# A Helical Minibinder Against a DUF4258 Domain: A Worked Example

## The target and its site

The target is a DUF4258 domain-containing protein from Actinomycetes; the sequence used here may be only one domain of it.

Target sequence: MKTIIHPRAFRHGLTEQQIRHAFATGVDTKRIRLRDADRFPPSWGIIGYDEGGRNIELVATPLANGDVLIFHARKLTKGFAREMREAKRL

The binder is a 71-residue helical minibinder, which began as follows.

Starting design: DEDEIDDAEVEVDIILANAPVSRRRAIRALKKVLRALQRMLRSGRFSSSARRMIRALAAEVRREIAALERQ

Predicted structure:
Amino acid sequence: MKTIIHPRAFRHGLTEQQIRHAFATGVDTKRIRLRDADRFPPSWGIIGYDEGGRNIELVATPLANGDVLIFHARKLTKGFAREMREAKRL
Amino acid sequence: DEDEIDDAEVEVDIILANAPVSRRRAIRALKKVLRALQRMLRSGRFSSSARRMIRALAAEVRREIAALERQ
């Protein structure tokens, strides 16, 4: 399994290192987002942190070959955190 | 508020990530997002800084629609 970063994931200024570290630390928070729960392929919301301890939100999707595509990454927002908490209860 | 804008951005990112599966569906979905952003601008509910963010996202969505239509 490889993690691939879509070019769009860099639009908020995070480095590849920040994104990869946040993905690795965020595995326990991985959730299917509610608005995408029945759609294929699924979108996974993830909250991790970078090496400086800054919380990072990610969105990723599984690819057919078993790899993971990370296509959204930025400093954690209140709305994303709320959405992830709500998804956890379901 | 800012959550609506951030939510729309995530939706755009999801649509674009799935575009290779169905270009036609992606164009349709992006057009829906664009109309929603335009409604937000007309609503008068947003500060000038929030409106700038909405306009920037809408411009990006327009560019992506045009790019997909050229394929």
């Amino acid at each position: 399994m490889k993690t691939i970063i879509h070019p769009r994931a860099f639009r908020h200024g995070l480095t590849e290192q920040q994104i990869r570290h946040a993905f690795a630390t965020g595995v326990d928070t991985k959730r299917i987002r509610l608005r995408d729960a029945d759609r294929f392929p699924p979108s996974w919301g993830i909250i991790g942190y970078d090496e400086g301890g800054r919380n990072i939100e990610l969105v990723a999707t599984p690819l057919a070959n078993g790899d993971v595509l990370i296509f959204h990454a930025r400093k954690l927002t209140k709305g994303f955190a709320r959405e992830m908490r709500e998804a956890k209860r379901l | 508020d800012e959550d609506e804008i951030d939510d729309a951005e995530v939706e755009v990112d999801i649509i674009l990530a799935n575009a290779p599966v169905s270009r036609r569906r992606a164009i349709r979905a992006l057009k829906k997002v664009l109309r929603a952003l335009q409604r937000m601008l007309r609503s008068g509910r947003f500060s000038s800084s929030a409106r700038r963010m909405i306009r920037a996202l809408a411009a990006e969505v327009r560019r992506e629609i045009a790019a997909l239509e050229r394929q």

The site on the target is strongly basic. Arginines R8 and R11 lie on a helix, R74 on a strand, R82 on another helix, and R35 and R39 in loops. Among them sit less polar features: F71 and H72 on a strand, and F40 and P41 in a loop. In the starting design, helix 1 of the binder lay across this surface with acidic residues facing the arginines, while E60 on helix 3 reached R8 and R11.

Every structure here was predicted by computer, and every judgement about binding was drawn from those predictions; nothing was measured in a laboratory. Mutations were made in pairs on the best design so far, called the reference, and were carried forward only when the mutant was predicted to improve on it.

## Helix 1 and helix 3 beside the arginines

The first mutant was V10I + E60R. In the reference, the binder's V10 packed against the target's H72, and E60 on helix 3 formed salt bridges with R8 and R11. By the model's reckoning, the mutant was a far weaker binder than the reference, which therefore stayed as it was. The binder shifted on the target: I10 now lay against R8 and F71, and R60 made no lasting contact. The likely reason is charge, since E60R placed a positive side chain near two target arginines.

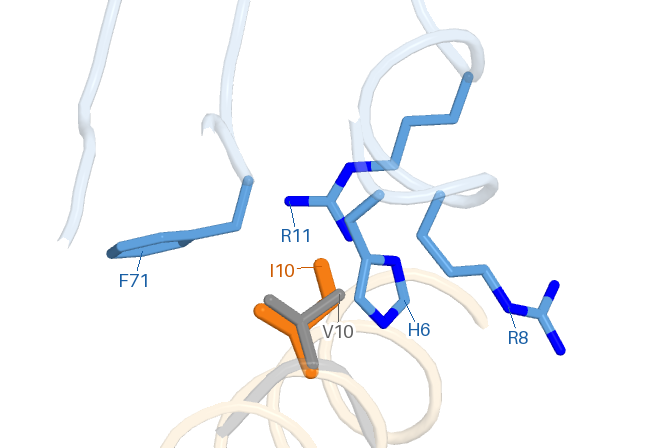
Close-up of V10I, with the old side chain in gray, the new one in orange and target residues including R8, R11 and F71 in blue. Only one of the repeated predictions is pictured each time, with dashes for its possible hydrogen bonds; the discussion ignores those that don't recur across predictions.

The next mutant, D6E + E9Q, altered two acids on helix 1. D6 had paired with the target's R74; E9 had formed salt bridges with R11 and R74, a hydrogen bond with H12, and packing against R11 and H12. The mutant looked like a worse binder than the reference in the predictions, and neither mutation was kept. The pose moved again, with E6 now paired with R8 and Q9 left without a steady partner. Glutamine is neutral and cannot form a salt bridge, which probably contributed.

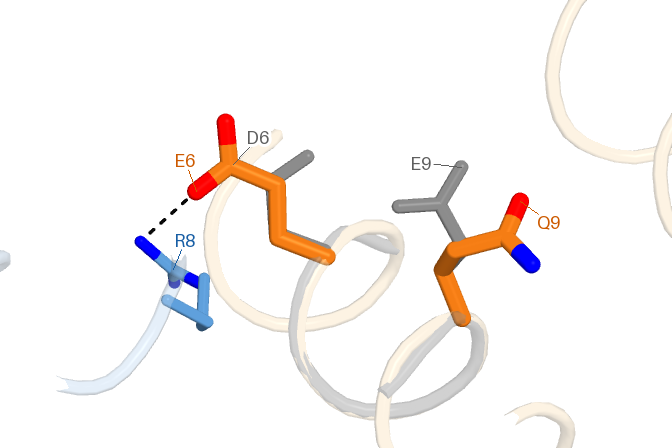
Close-up of D6E + E9Q beside the target's R8.

## The middle of helix 1

D13E + L16H came next. The binder's D13 was a busy residue, with a salt bridge to R8, a hydrogen bond to H72 and packing against F71 and H72. L16, one turn further on, packed against R8. Given D13E + L16H, the model expected binding to be greatly diminished, and the reference stood. It could not settle on a placement for the mutant, so no new contacts can be read. One plausible factor is that histidine is more polar than the leucine it replaced.

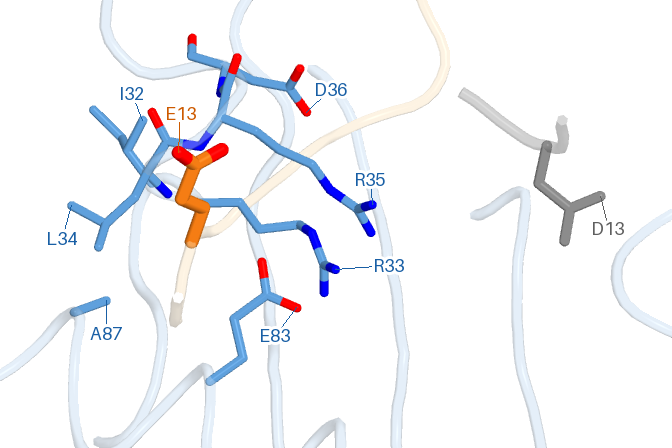
Close-up of D13E laid onto the reference pose, with target residues including R33, R35 and E83.

D7N + D13E tested the longer acid at position 13 with a different partner. The binder's D7 made a hydrogen bond to R35 through its backbone, while its negative side chain sat close to the target's E83. With D7N + D13E applied, binding to the target was presumably much reduced, and both mutations were dropped. N7 kept the backbone hydrogen bond and no longer set like charges together. E13 kept its contacts with F71 and H72 but lost the salt bridge to R8. Glutamate is as acidic as aspartate, so the extra length may be what fitted poorly.

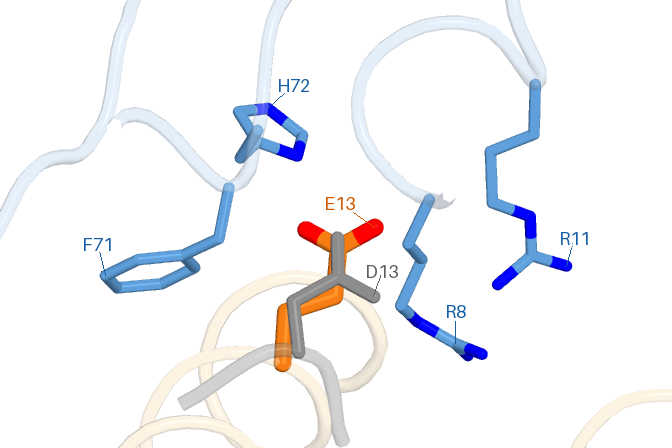
Close-up of D13E beside the target's R8, R11, F71 and H72.

I14L + L16Q changed two nonpolar residues. The binder's I14 had packed against the target's S43 and F71, and L16 against R8. The mutant showed much reduced predicted binding to the target, leaving the reference in place. No reliable pose emerged. I14L hardly alters polarity, whereas L16Q swaps a greasy side chain for a polar one; that loss may have mattered, though the pair cannot be separated.

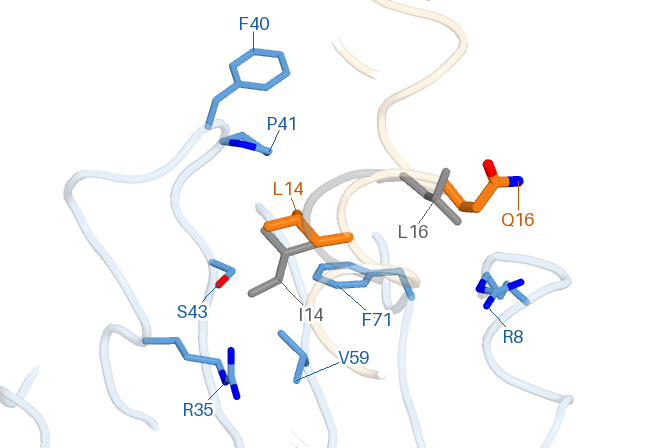
Close-up of I14L + L16Q near target residues including R8, P41, S43 and F71.

## From the acidic face to the P41 loop

E9D + V21Y joined a shorter acid to a larger, aromatic side chain near the end of helix 1. E9 had the contacts with R11, H12 and R74 described above, while V21 had no steady contact with the target. The mutant outperformed the reference in the predictions, so D9 and Y21 were carried forward together. D9 kept both salt bridges and the hydrogen bond to H12, though not the packing. Y21 packed against P41, and the binder's D6 now also touched T77. The larger tyrosine probably helped by covering P41, but neither mutation was tested alone.

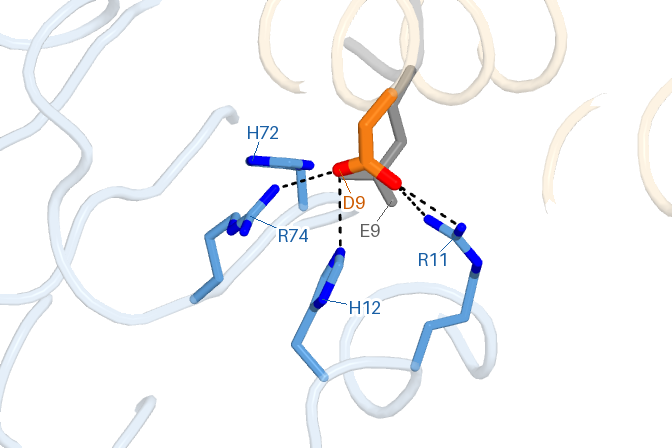
Close-up of E9D beside the target's R11, H12, H72 and R74.

## The first turns of helix 1

D3E + V12P was built on this new reference. The binder's D3 formed a salt bridge with the target's R82, and V12 had only slight contact with R8. By the model's reckoning, the mutant was a far weaker binder than the reference, and neither mutation was retained. The prediction gave no dependable pose. Proline fits badly within a helix, so V12P may have disturbed the segment that carries most of the interface.

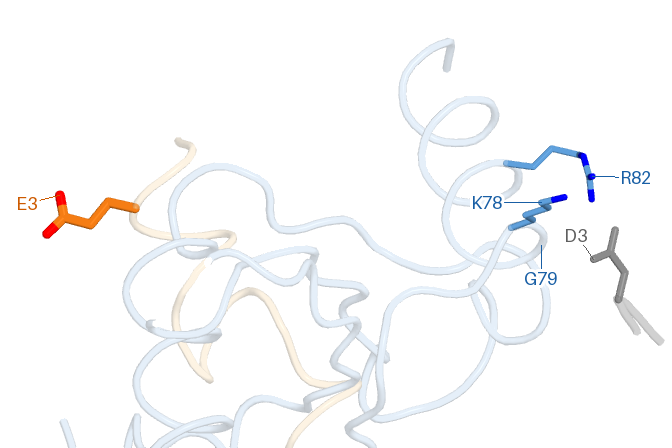
Close-up of D3E laid onto the reference pose, beside the target's K78, G79 and R82.

D6G + Y21V removed one side chain and shortened another. D6 had paired with the target's R74 and touched T77, while Y21 had packed on P41. The mutant looked like a far worse binder than the reference in the predictions, so D6 and Y21 were kept. Neither new residue held a steady contact, and the neighbouring D7 lost its backbone hydrogen bond and its salt bridge to R35. N18 gained packing against F40. Glycine has no side chain with which to answer R74, a likely part of the loss.

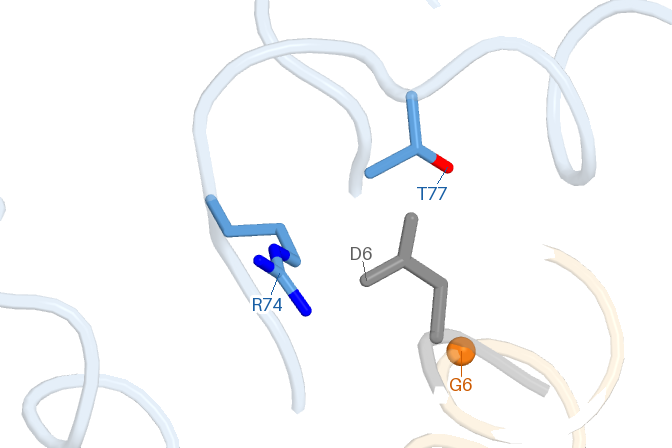
Close-up of D6G beside the target's R74 and T77.

D3P + E64I removed an acid from each of two helices: D3, paired with the target's R82, and E64 on helix 3, paired with R8. Given D3P + E64I, the model expected binding to be greatly diminished, and the reference did not change. P3 made no steady contact, I64 only grazed R8, and D7's backbone hydrogen bond to R35 disappeared. Two negative charges facing arginines had been lost, which probably explains much of the drop.

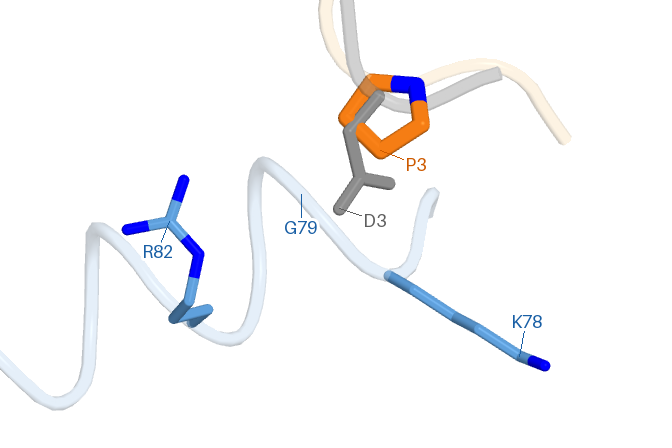
Close-up of D3P beside the target's K78, G79 and R82.

## The P41 loop and helix 3

N18H + E60D followed. The binder's N18 had made only light contact with the target's F40 and P41, and E60 had a salt bridge with R8. With N18H + E60D applied, binding to the target was presumably enhanced, and both mutations entered the reference. H18 packed against R39 and P41, and its side chain formed a hydrogen bond to the backbone of P41. D60 formed salt bridges with both R8 and R11. Histidine's ring offers both surface and polarity, which may suit this loop, but the two changes cannot be credited separately.

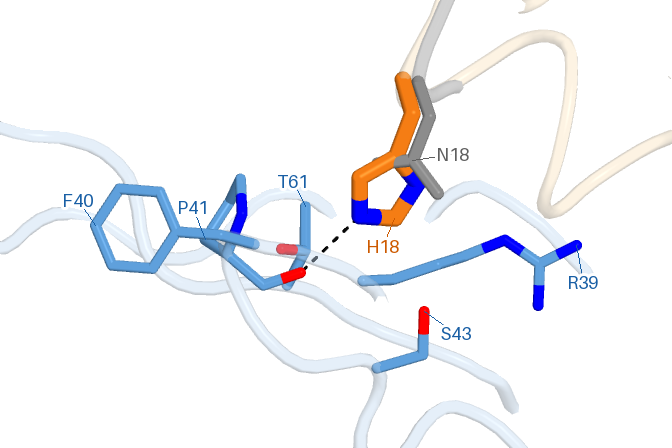
Close-up of N18H beside target residues including R39, F40 and P41.

L16E + H18I revisited that loop. L16 packed against the target's R8, and H18 had the contacts just described. The mutant showed much reduced predicted binding to the target, so L16 and H18 remained. E16 still lay against R8, and I18 still packed against P41 but lost R39 and the hydrogen bond. Isoleucine's side chain cannot form hydrogen bonds, a probable contributor. A negative charge beside R8 might have been expected to help, so the contacts do not fully explain the size of the drop.

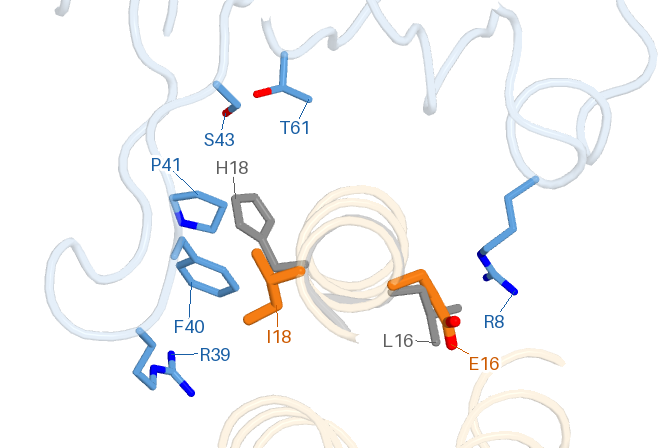
Close-up of L16E + H18I beside target residues including R8, R39 and P41.

## The face toward R8, R11 and F71

D13Y + D60Y replaced two acids with tyrosine. In the reference, D13 formed salt bridges with the target's R8 and R11, packed against F71 and H72, and hydrogen-bonded to H72; D60 also paired with R8 and R11. The mutant fell far short of the reference in the predictions, and both acids were kept. The model found no convincing arrangement. Tyrosine is bulky and normally uncharged, so the arginines probably lost their ionic partners.

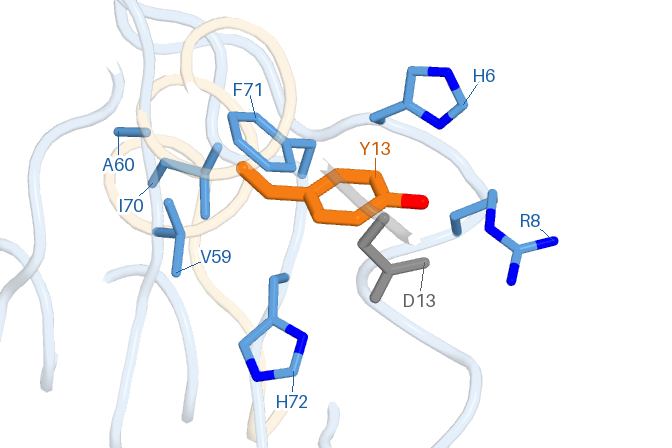
Close-up of D13Y laid onto the reference pose, with target residues including R8, F71 and H72.

D13Q + L16V made gentler changes at two neighbouring contacts: D13, with the partners just listed, and L16, which packed against the target's R8. By the model's reckoning, the mutant was nonetheless a far weaker binder than the reference, which was left unaltered. Its pose was too uncertain to interpret. Glutamine can still form hydrogen bonds but carries no charge, so the lost salt bridges are a reasonable suspect.

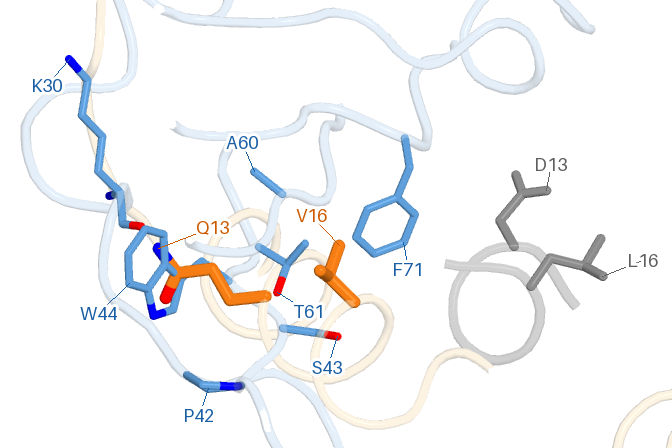
Close-up of D13Q + L16V laid onto the reference pose, with target residues including S43, T61 and F71.

D7G + I14D altered two residues that met the target's R35. D7 bonded to it through both backbone and side chain, although it also sat near E83, and I14 packed against R35, R39 and F71. The mutant looked like a far worse binder than the reference in the predictions, and was set aside. No trustworthy pose was available. I14D put a charged group where a nonpolar one had lain against F71, a likely handicap.

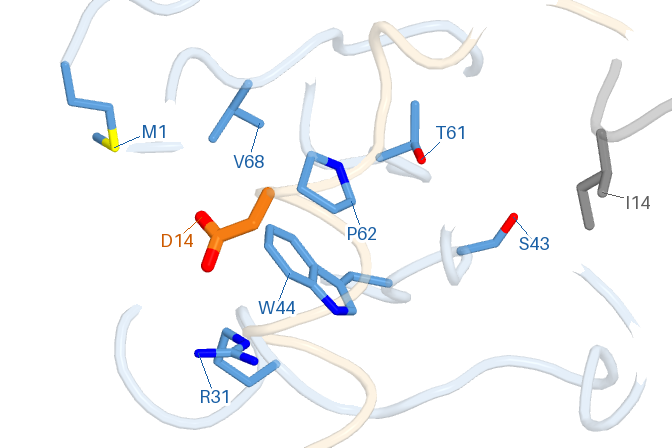
Close-up of I14D laid onto the reference pose, with target residues including S43, W44 and T61.

## The two ends of the nonpolar contacts

L16A + Y21I trimmed two side chains: L16, resting on the target's R8, and Y21, resting on P41. Given L16A + Y21I, the model expected binding to be greatly diminished, and the reference was retained. The mutant's placement was unresolved. Both new side chains are smaller, so reduced contact area is the simplest inference.

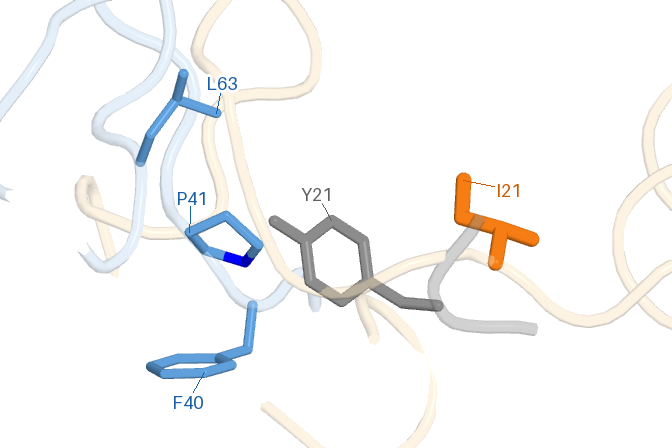
Close-up of Y21I laid onto the reference pose, beside the target's F40, P41 and L63.

D9E + Y21I restored the original acid at position 9. D9 had paired with the target's R11 and R74 and hydrogen-bonded to H12, while Y21 covered P41. With D9E + Y21I applied, binding to the target was presumably much reduced, and D9 and Y21 stayed. Yet E9 kept every bond and added packing against R11 and H12, and other new contacts appeared, including a hydrogen bond from H18 to T61. Only I21 lost ground, barely reaching P41. The smaller, non-aromatic side chain may be part of the reason, but the contacts do not account for so large a drop.

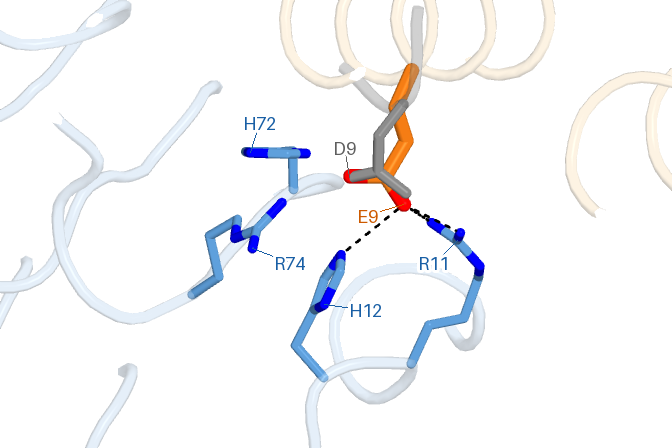
Close-up of D9E beside the target's R11, H12, H72 and R74.

D13K + Y21V reversed a charge and removed an aromatic ring. D13 had its salt bridges to the target's R8 and R11 and its contacts with F71 and H72; Y21 packed against P41. The mutant showed much reduced predicted binding to the target, and the reference stood. No firm pose resulted. Lysine is positive, so repulsion from R8 and R11 is a likely cause.

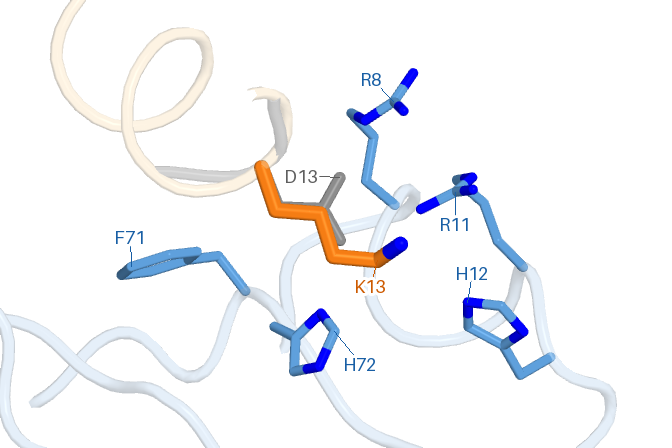
Close-up of D13K laid onto the reference pose, beside the target's R8, R11, H12, F71 and H72.

The best design overall was therefore the reference carrying E9D + V21Y + N18H + E60D, predicted to be a far better binder than the starting design.

Final design: DEDEIDDADVEVDIILAHAPYSRRRAIRALKKVLRALQRMLRSGRFSSSARRMIRALAADVRREIAALERQ

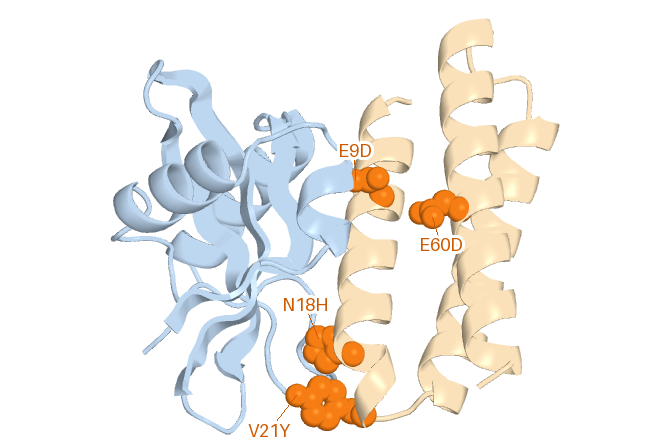
The whole final complex, with the target in pale blue, the binder in pale orange and the side chains that differ from the start as orange spheres.

## What this target wants from a binder

The predictions favor a helix that presents acids to the target's arginines. On the binder, D3 faces R82, D6 faces R74, D9 faces R11 and R74, and D13 faces R8 and R11, with D60 and E64 on helix 3 supporting the last pair. Position 13 appeared especially demanding: glutamate, glutamine, tyrosine and lysine all accompanied large predicted losses. At position 9, either acid could hold the salt bridges, whereas glutamine did not. At position 60, an acid is favored over arginine or tyrosine.

Nonpolar contacts matter between the charges. The predictions favor isoleucine at position 14, near F71, and leucine at position 16, against R8; no replacement tried at either was predicted to help. Near P41, they favor tyrosine at position 21 over valine or isoleucine, and histidine at position 18, where it can both pack and hydrogen-bond.

What to avoid, then, is positive charge facing the arginines, the loss of acids that pair with them, and probably proline within helix 1. Position 7 is less clear: D7 lies near E83, yet neither asparagine nor glycine came with a gain. Because mutations always came in pairs, each of these lessons is a preference suggested by the predictions, not the proven effect of a single residue.